User: The target is a bacterial two-component system response regulator: MGNSLDQVVLLLAEDDDDDYFITVDALKEIGLDQCVRRVKDGEDLMNYLLHNPPYESPDSSPVPDLIFLDLNMPKKDGREALKEIKANESLKKIPIIIFTTSNSPDDIASTYKYGANSYIQKPDSFDQFISLFQTVQNYWLDKVKLPTSKN

The starting design is a 78-residue minibinder: MHIVVDRDSVEEAFRVLEENNEKGTVVEFEVPYDDDIVDEVYRFQREFERKTGKKVIVFRMPVERDGEERYRIFLLIL

Predicted structure:
């Protein structure tokens, strides 16, 4: 009959193909693999968010509901991209989950200070990837789409 | 299990999380917006993880209540 309502857009900033494929496979287990889009570095991420080439069309760069951001990426790394996103009035409200292998206290503290909503060290097993994304789905969907009022 | 702690205390929230630390447990609370809150949450998170061996996801959202900026924080046992 009619099509479904608005489709969720998950943007994954990840340069490592192995980590990307494991992430997509875990998202597939919970039915979210069709919602994910990938950018491969911080420069690509900013072009996506700003609709610069090759992302001029809204269809090629739908506004993300949530960004998973790896810190270690070429050209412009995730730390630089986080700062730019949160300094931009049009972009700063997009929730950002840092999703990275780093467990450095300096990275955790600085990314939270720059406005990251969460910091998640990449898990060690596929089952843990699935559990993580189930947890994020349950709480991210509720919290991103709720009104700003607690009532 | 989803537990709401009705008190502006990072320490109390982590105490409740310790008492209810099974996988999938969520503790939700709010605190006033404060530059030092990130460091405080991180210290309690590290201590919890060291003490229990369990990982905690911290998710925080800025919110406004009656003209006051606050953080709404979720502690999730992975």
């Amino acid at each position: 009959m009619g099509n479904s309502l608005d489709q969720v857009v998950l943007l994954l900033a990840e340069d490592d193909d192995d980590d990307y494929f494991i992430t997509v496979d875990a998202l597939k287990e919970i039915g979210l693999d069709q919602c994910v889009r990938r950018v491969k570095d911080g420069e690509d991420l900013m072009n996506y968010l700003l609709h610069n080439p090759p992302y001029e069309s809204p269809d090629s760069s739908p506004v993300p509901d949530l960004i998973f951001l790896d810190l270690n990426m070429p050209k412009k790394d995730g730390r630089e991209a986080l700062k730019e996103i949160k300094a931009n009035e049009s972009l700063k409200k997009i929730p950002i989950i840092i999703f990275t292998t780093s467990n450095s206290p300096d990275d955790i503290a600085s990314t939270y200070k720059y406005g990251a909503n969460s910091y998640i060290q990449k898990p060690d097993s596929f089952d843990q990837f699935i559990s993580l994304f189930q947890t994020v789905q349950n709480y991210w969907l509720d919290k991103v789409k709720l009104p700003t009022s607690k009532n | 299990m989803h537990i709401v702690v009705d008190r502006d205390s990072v320490e109390e929230a982590f105490r409740v999380l310790e008492e209810n630390n099974e996988k999938g447990t969520v503790v939700e609370f709010e605190v006033p917006y404060d530059d030092d809150i990130v460091d405080e949450v991180y210290r309690f998170q590290r201590e919890f993880e060291r003490k229990t061996g369990k990982k905690v996801i911290v998710f925080r959202m800025p919110v406004e209540r009656d003209g006051e900026e606050r953080y709404r924080i979720f502690l999730l046992i992975l």

Where do they meet?

Reply: The site spans target helix residues, including I108, Y112, S131, T135, Y139 and K143, and a strand and loop around N117 to I120. The binder lays its third strand along N117 and S118, flanked by its second helix and fourth strand. Edits always refer to the binder, and residues numbered above 78 belong to the target.

The structures are computed, and every effect on binding comes from a calculated interface score rather than a measurement. Each design is compared with the baseline, the best design so far.

User: What does M61E+L78N do to the starting design?

Reply: Predicted affinity increases, making this the baseline. On the third strand, M61 only packs against K143, whereas E61 forms a salt bridge with it. At the binder's C-terminus, N78 trades leucine's contact with L132 for hydrogen bonds to S131 and T135. Both edits give polar target groups a polar partner, but the pose also shifts, bringing F59 against Y139, so neither can take sole credit.

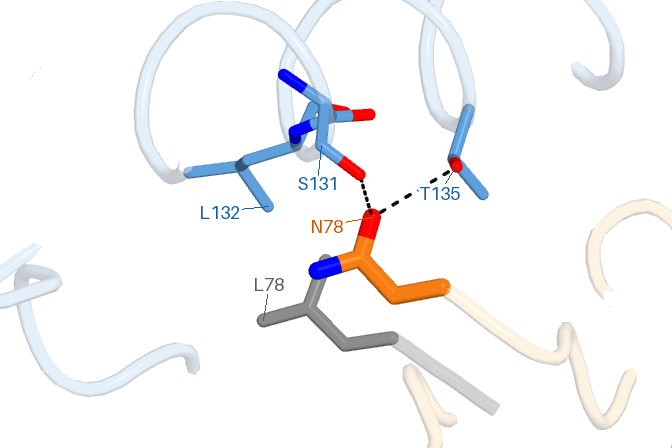
L78N beside target S131, L132 and T135, with the old side chain gray, the new one orange and the target blue. Each close-up shows one of several predicted models, with close polar atoms joined by dashes; a bond that most other predictions lack is treated as absent in the text.

User: What about I57T+F59L+R60A?

Reply: The predicted effect is strongly negative, and no reliable pose emerges. All three sit on the third strand. In the baseline, I57 packs against I120, L132 and T135, F59 against I97, N117 and Y139, and R60 hydrogen-bonds to the backbone of Y112 and A116. Shrinking them together probably removes too much of the contact surface.

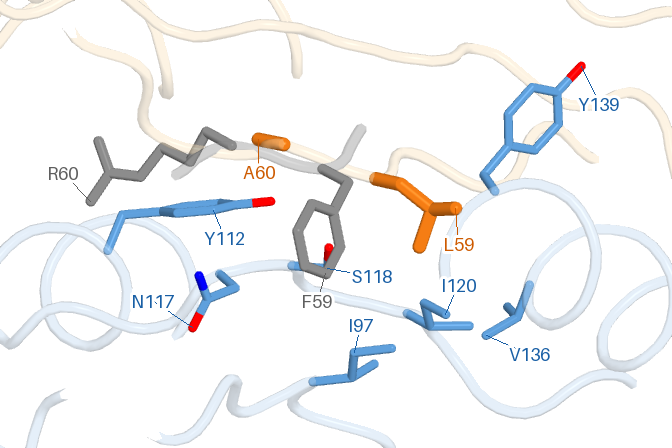
R60A and F59L, with target I97, Y112, N117 and Y139.

User: And Y42L alone?

Reply: It comes out ahead in the prediction and joins the baseline. On the second helix, Y42 touches only I108, while L42 reaches I108, A109 and Y112. The backbone of V58 also gains a hydrogen bond to Y112. A compact aliphatic side chain seems to fit this hydrophobic patch better than a long aromatic one.

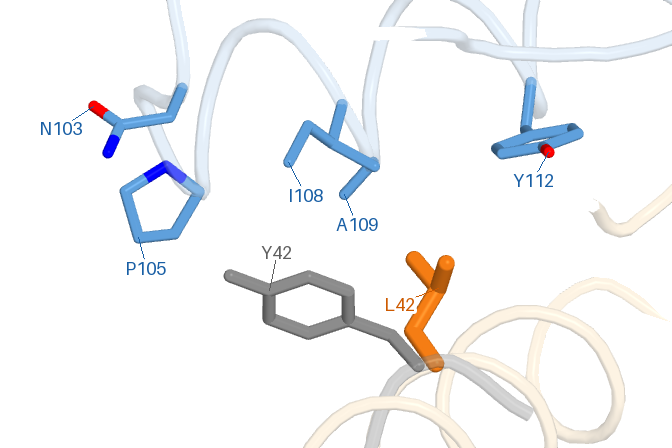
Y42L beside target I108, A109 and Y112.

User: How does V38Y+F59M fare?

Reply: The modelled interaction gets much weaker. Y38, on the second helix, keeps valine's packing against Y112 and adds a hydrogen bond to it. M59, however, abandons I97, N117, S118 and Y139 for V136 and W140, and binder K23 loses its bond to S131. Losing the flat ring is a plausible cause, though the bulkier Y38 could contribute.

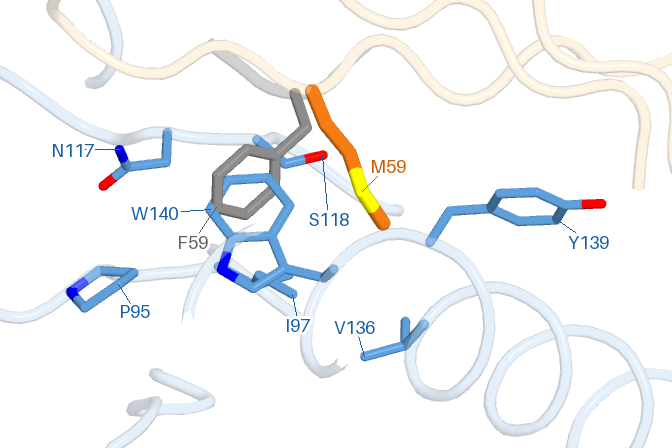
F59M, with target I97, N117, V136, Y139 and W140.

User: What happens with L42Q+F59K+I77L?

Reply: This design falls far behind in the prediction, with no trustworthy placement on the target. Position 77, on the fourth strand, only grazes T135 in the baseline. The other edits put a polar amide and a charge where hydrophobic side chains pack, which likely costs more.

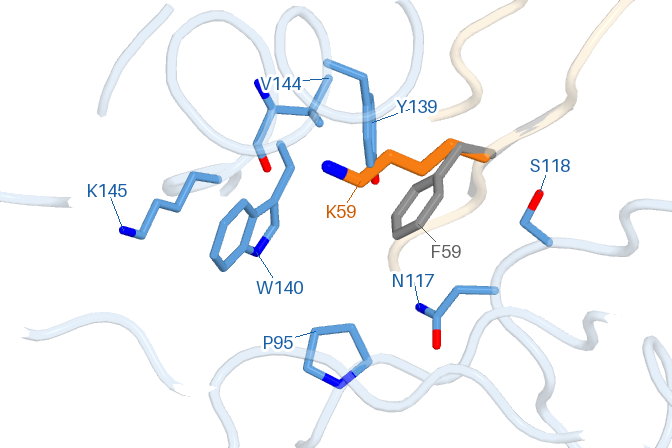
F59K laid onto the earlier design's pose, near target N117, S118 and Y139.

User: What about K54R+L76M?

Reply: Predicted affinity is essentially unchanged, so the baseline stays. Loop position 54 has no lasting target contact with either residue. On the fourth strand, M76 covers T135 and Y139 just as leucine does, a like-for-like hydrophobic swap.

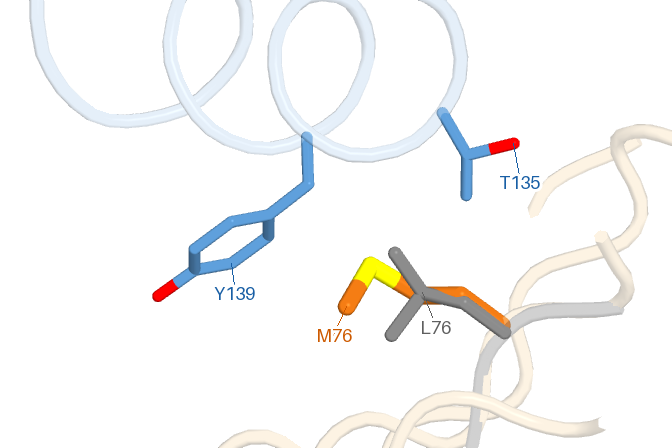
L76M beside target T135 and Y139.

User: And K23R+D35E+R60E?

Reply: It is inferior by the score. In its loop, R23 keeps the bond to S131 and adds bonds to that residue's backbone and to Q134. Position 35, on the second helix, brushes K113 either way. E60 retains the backbone pairing with N117 but loses the side-chain bonds to the backbone of Y112 and A116. A negative charge facing those carbonyl oxygens may outweigh what R23 adds.

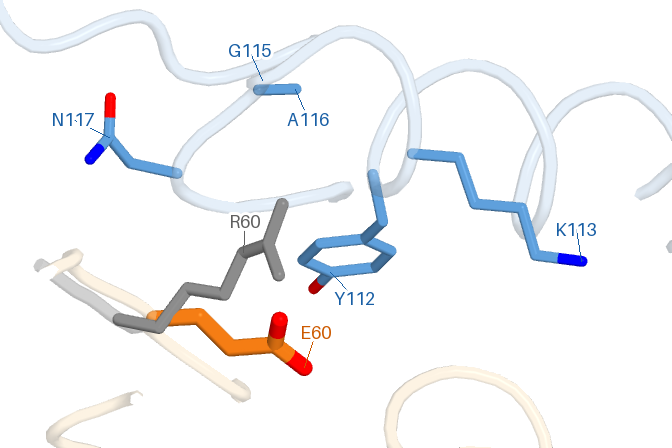
R60E beside target Y112, A116 and N117.

User: Does N21P matter?

Reply: The predicted effect is neutral, and the edit is not kept. Neither asparagine nor proline at this loop position makes steady contact with the target.

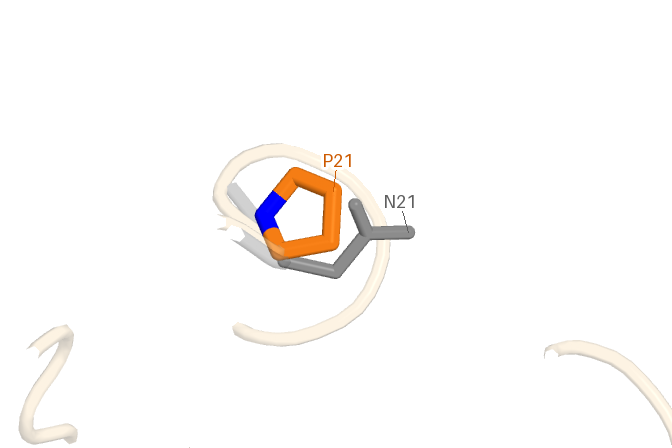
N21P, with no target residue close enough to draw.

User: How about F48W+R60K+L76M?

Reply: The modelled interaction gets stronger, and all three edits enter the baseline. K60 preserves arginine's bonds to the backbone of Y112 and A116, as suits another positively charged donor. M76 stays on Y139 but leaves T135, and position 48, on the second helix, has no steady contact before or after. Some packing is lost elsewhere, so the contacts do not explain the gain.

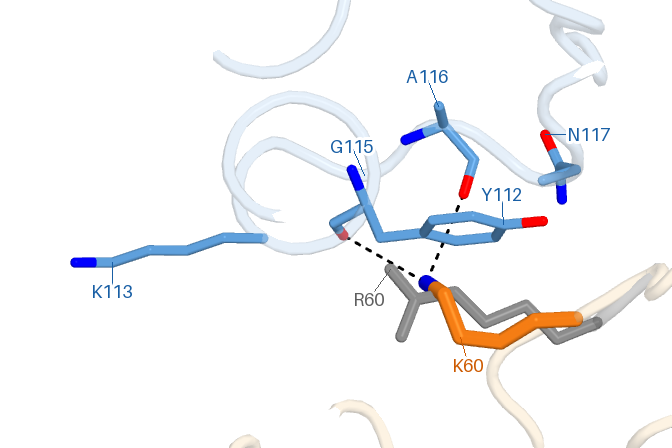
R60K beside target Y112, A116 and N117.

User: What does K23T+D35K+F59E do?

Reply: Predicted affinity decreases sharply, and the model finds no dependable pose. Threonine may be too short to reach S131 as K23 does, K35 brings a like charge near K113, and E59 puts a carboxylate where a ring packs against N117 and Y139. Any of these could hurt.

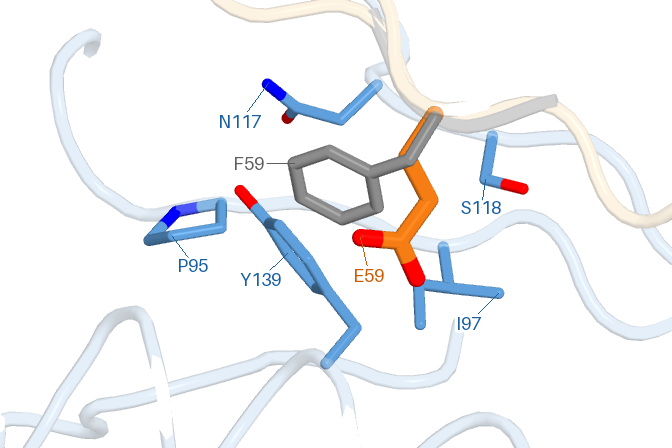
F59E laid onto the earlier design's pose, near target I97, N117 and Y139.

User: And K60M by itself?

Reply: It comes out level in the prediction, so K60 stays. Methionine loses the side-chain hydrogen bonds but keeps the packing on Y112 and the backbone pairing with N117. Meanwhile, binder D39 gains a salt bridge to K113, and V38 and L42 add packing. Lysine's bonds thus appear dispensable, perhaps because the helix compensates.

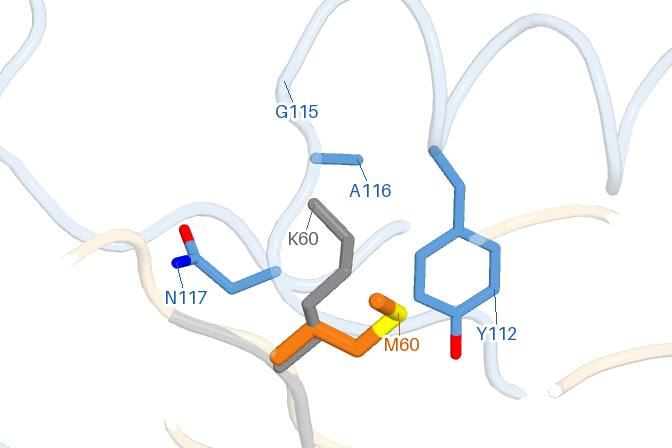
K60M beside target Y112, A116 and N117.

User: What about K51R+I57V+F59K?

Reply: By the score it is far inferior, and its placement is unresolved. K51, on the second helix, has no steady target contact to lose, and I57V trims a side chain resting on I120 and T135. The likelier problem is again a charge replacing the F59 ring.

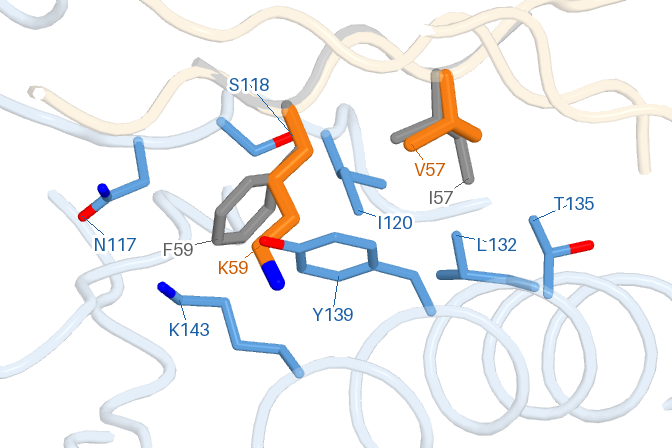
F59K and I57V laid onto the earlier design's pose, near target N117, I120, T135 and Y139.

User: How does E28D+L42V+N78T turn out?

Reply: The predicted effect is positive, and this becomes the baseline. Position 28, on the second strand, stays out of contact. V42 packs against I108 and Y112 as leucine does, although V58 loses its bond to Y112. T78 hydrogen-bonds to T135 and the backbone of S131, and also packs against T135. Threonine's pairing of a hydroxyl with a methyl may suit that spot, but its share is not isolated.

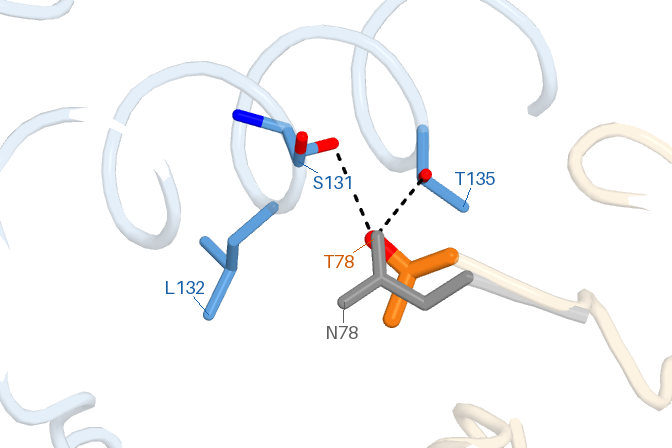
N78T beside target S131, L132 and T135.

User: And K23N+F59M+M76I?

Reply: Predicted affinity decreases steeply. The shorter N23 loses S131. M59 keeps Y139 but trades I97 and N117 for V136 and W140, while I76 adds T135 to its Y139 contact. The pose shifts, pulling binder F74 off Y139 and breaking T78's hydrogen bonds. Contacts gained by V26 and V58 apparently cannot offset this.

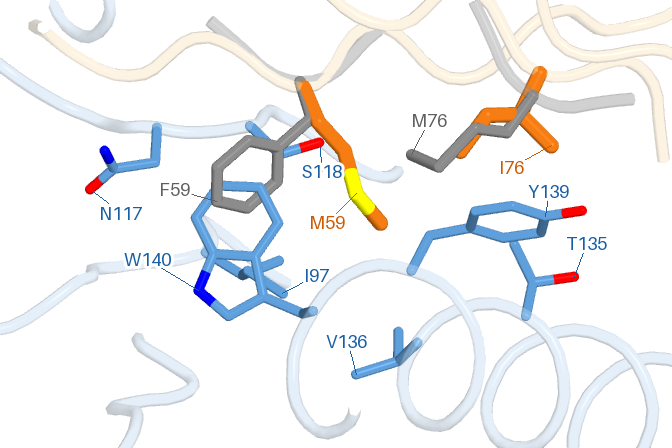
F59M and M76I, with target T135, V136, Y139 and W140.

User: What about D35H+V42L+T78H?

Reply: It comes out behind in the prediction. H35 loosens the contact with K113, and L42 touches the same residues as valine. H78 moves onto L132, giving up S131 and T135, and I57 also loses T135. Despite gains at V26 and V58, the ring may be a poor fit where smaller residues sit against T135.

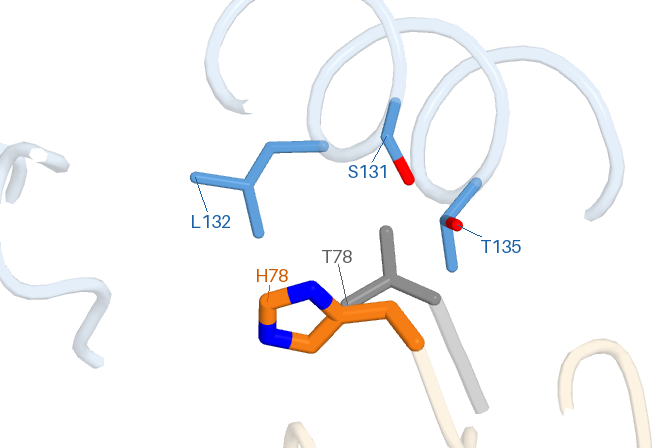
T78H beside target S131, L132 and T135.

User: How does D35Q+K60Y compare?

Reply: The modelled interaction gets weaker. Q35 loses contact with K113. Y60 keeps the backbone pairing and packs on Y112, but lacks lysine's side-chain bonds, and V42 comes off I108. Since methionine lacks those bonds without a net penalty, tyrosine's bulk or the edit at 35 is the more plausible cause.

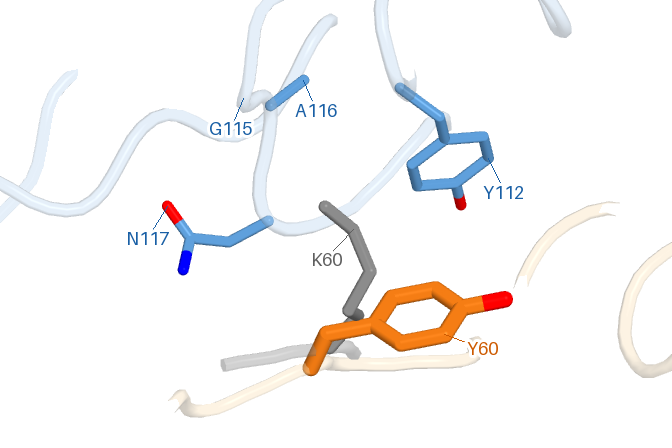
K60Y beside target Y112, A116 and N117.

User: And R46L+F59M+K60R?

Reply: The predicted effect is negative. On the second helix, L46 packs against P105 and I108, where arginine only skims the surface, and R60 keeps lysine's hydrogen bonds. M59 again leaves I97 and N117 and reaches W140. The helix gains contacts, but E61's salt bridge and T78's hydrogen bonds disappear, suggesting that the residue at 59 helps seat the rest of the interface.

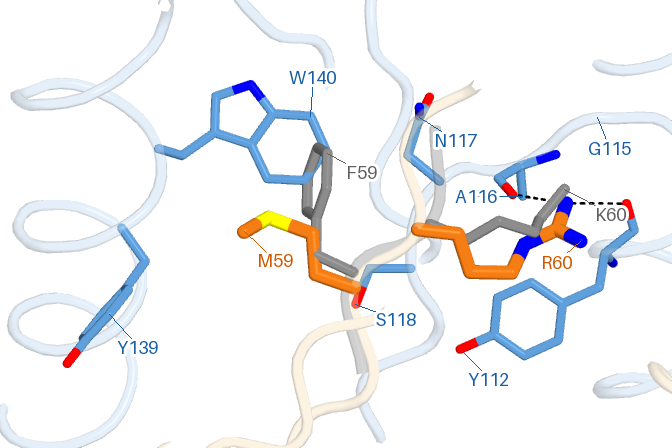
K60R and F59M, with target Y112, N117, Y139 and W140.

User: What does T78V do?

Reply: Predicted affinity holds about steady, so T78 remains. Valine has threonine's shape without the hydroxyl, and packs against S131 and T135 with no hydrogen bonds. Fit may therefore matter here as much as polarity.

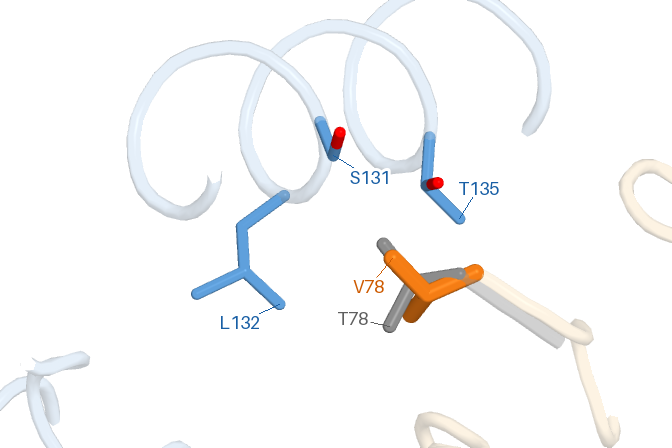
T78V beside target S131, L132 and T135.

User: Which design is best overall?

Reply: The one carrying E28D+Y42V+F48W+R60K+M61E+L76M+L78T relative to the start. It comes out far ahead of the starting design in the prediction, with a confidently modelled interface.

Its sequence is: MHIVVDRDSVEEAFRVLEENNEKGTVVDFEVPYDDDIVDEVVRFQREWERKTGKKVIVFKEPVERDGEERYRIFLMIT

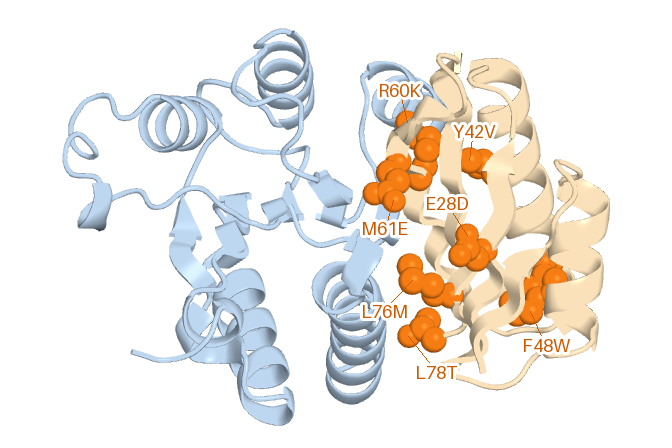
The final complex, with the target pale blue, the binder pale orange and side chains that differ from the start as orange spheres.

User: So what does this target want from a binder?

Reply: The predictions favor a strand whose backbone, at binder positions 58 and 60, pairs with target S118 and N117. On that strand, they favor I57 against I120 and T135, phenylalanine at 59 against I97, N117 and Y139, and glutamate at 61 opposite K143. Every design replacing F59 falls behind, although each carries other edits too. Position 60 accepts lysine, arginine or methionine, long flexible chains that lie along Y112.

Around the strand, they favor compact aliphatic residues at 38 and 42 for the Y112 and I108 patch, and hydrophobic ones at 74 and 76 over Y139. Position 78 does well with a small residue such as threonine or valine against S131 and T135. K23 on S131 and D35 near K113 also persist in the best design.

The predictions argue against charge or methionine at 59, shrinking several third-strand residues at once, and tyrosine at 42. More tentatively, because these edits never appear alone, they disfavor glutamate or tyrosine at 60 and histidine at 78.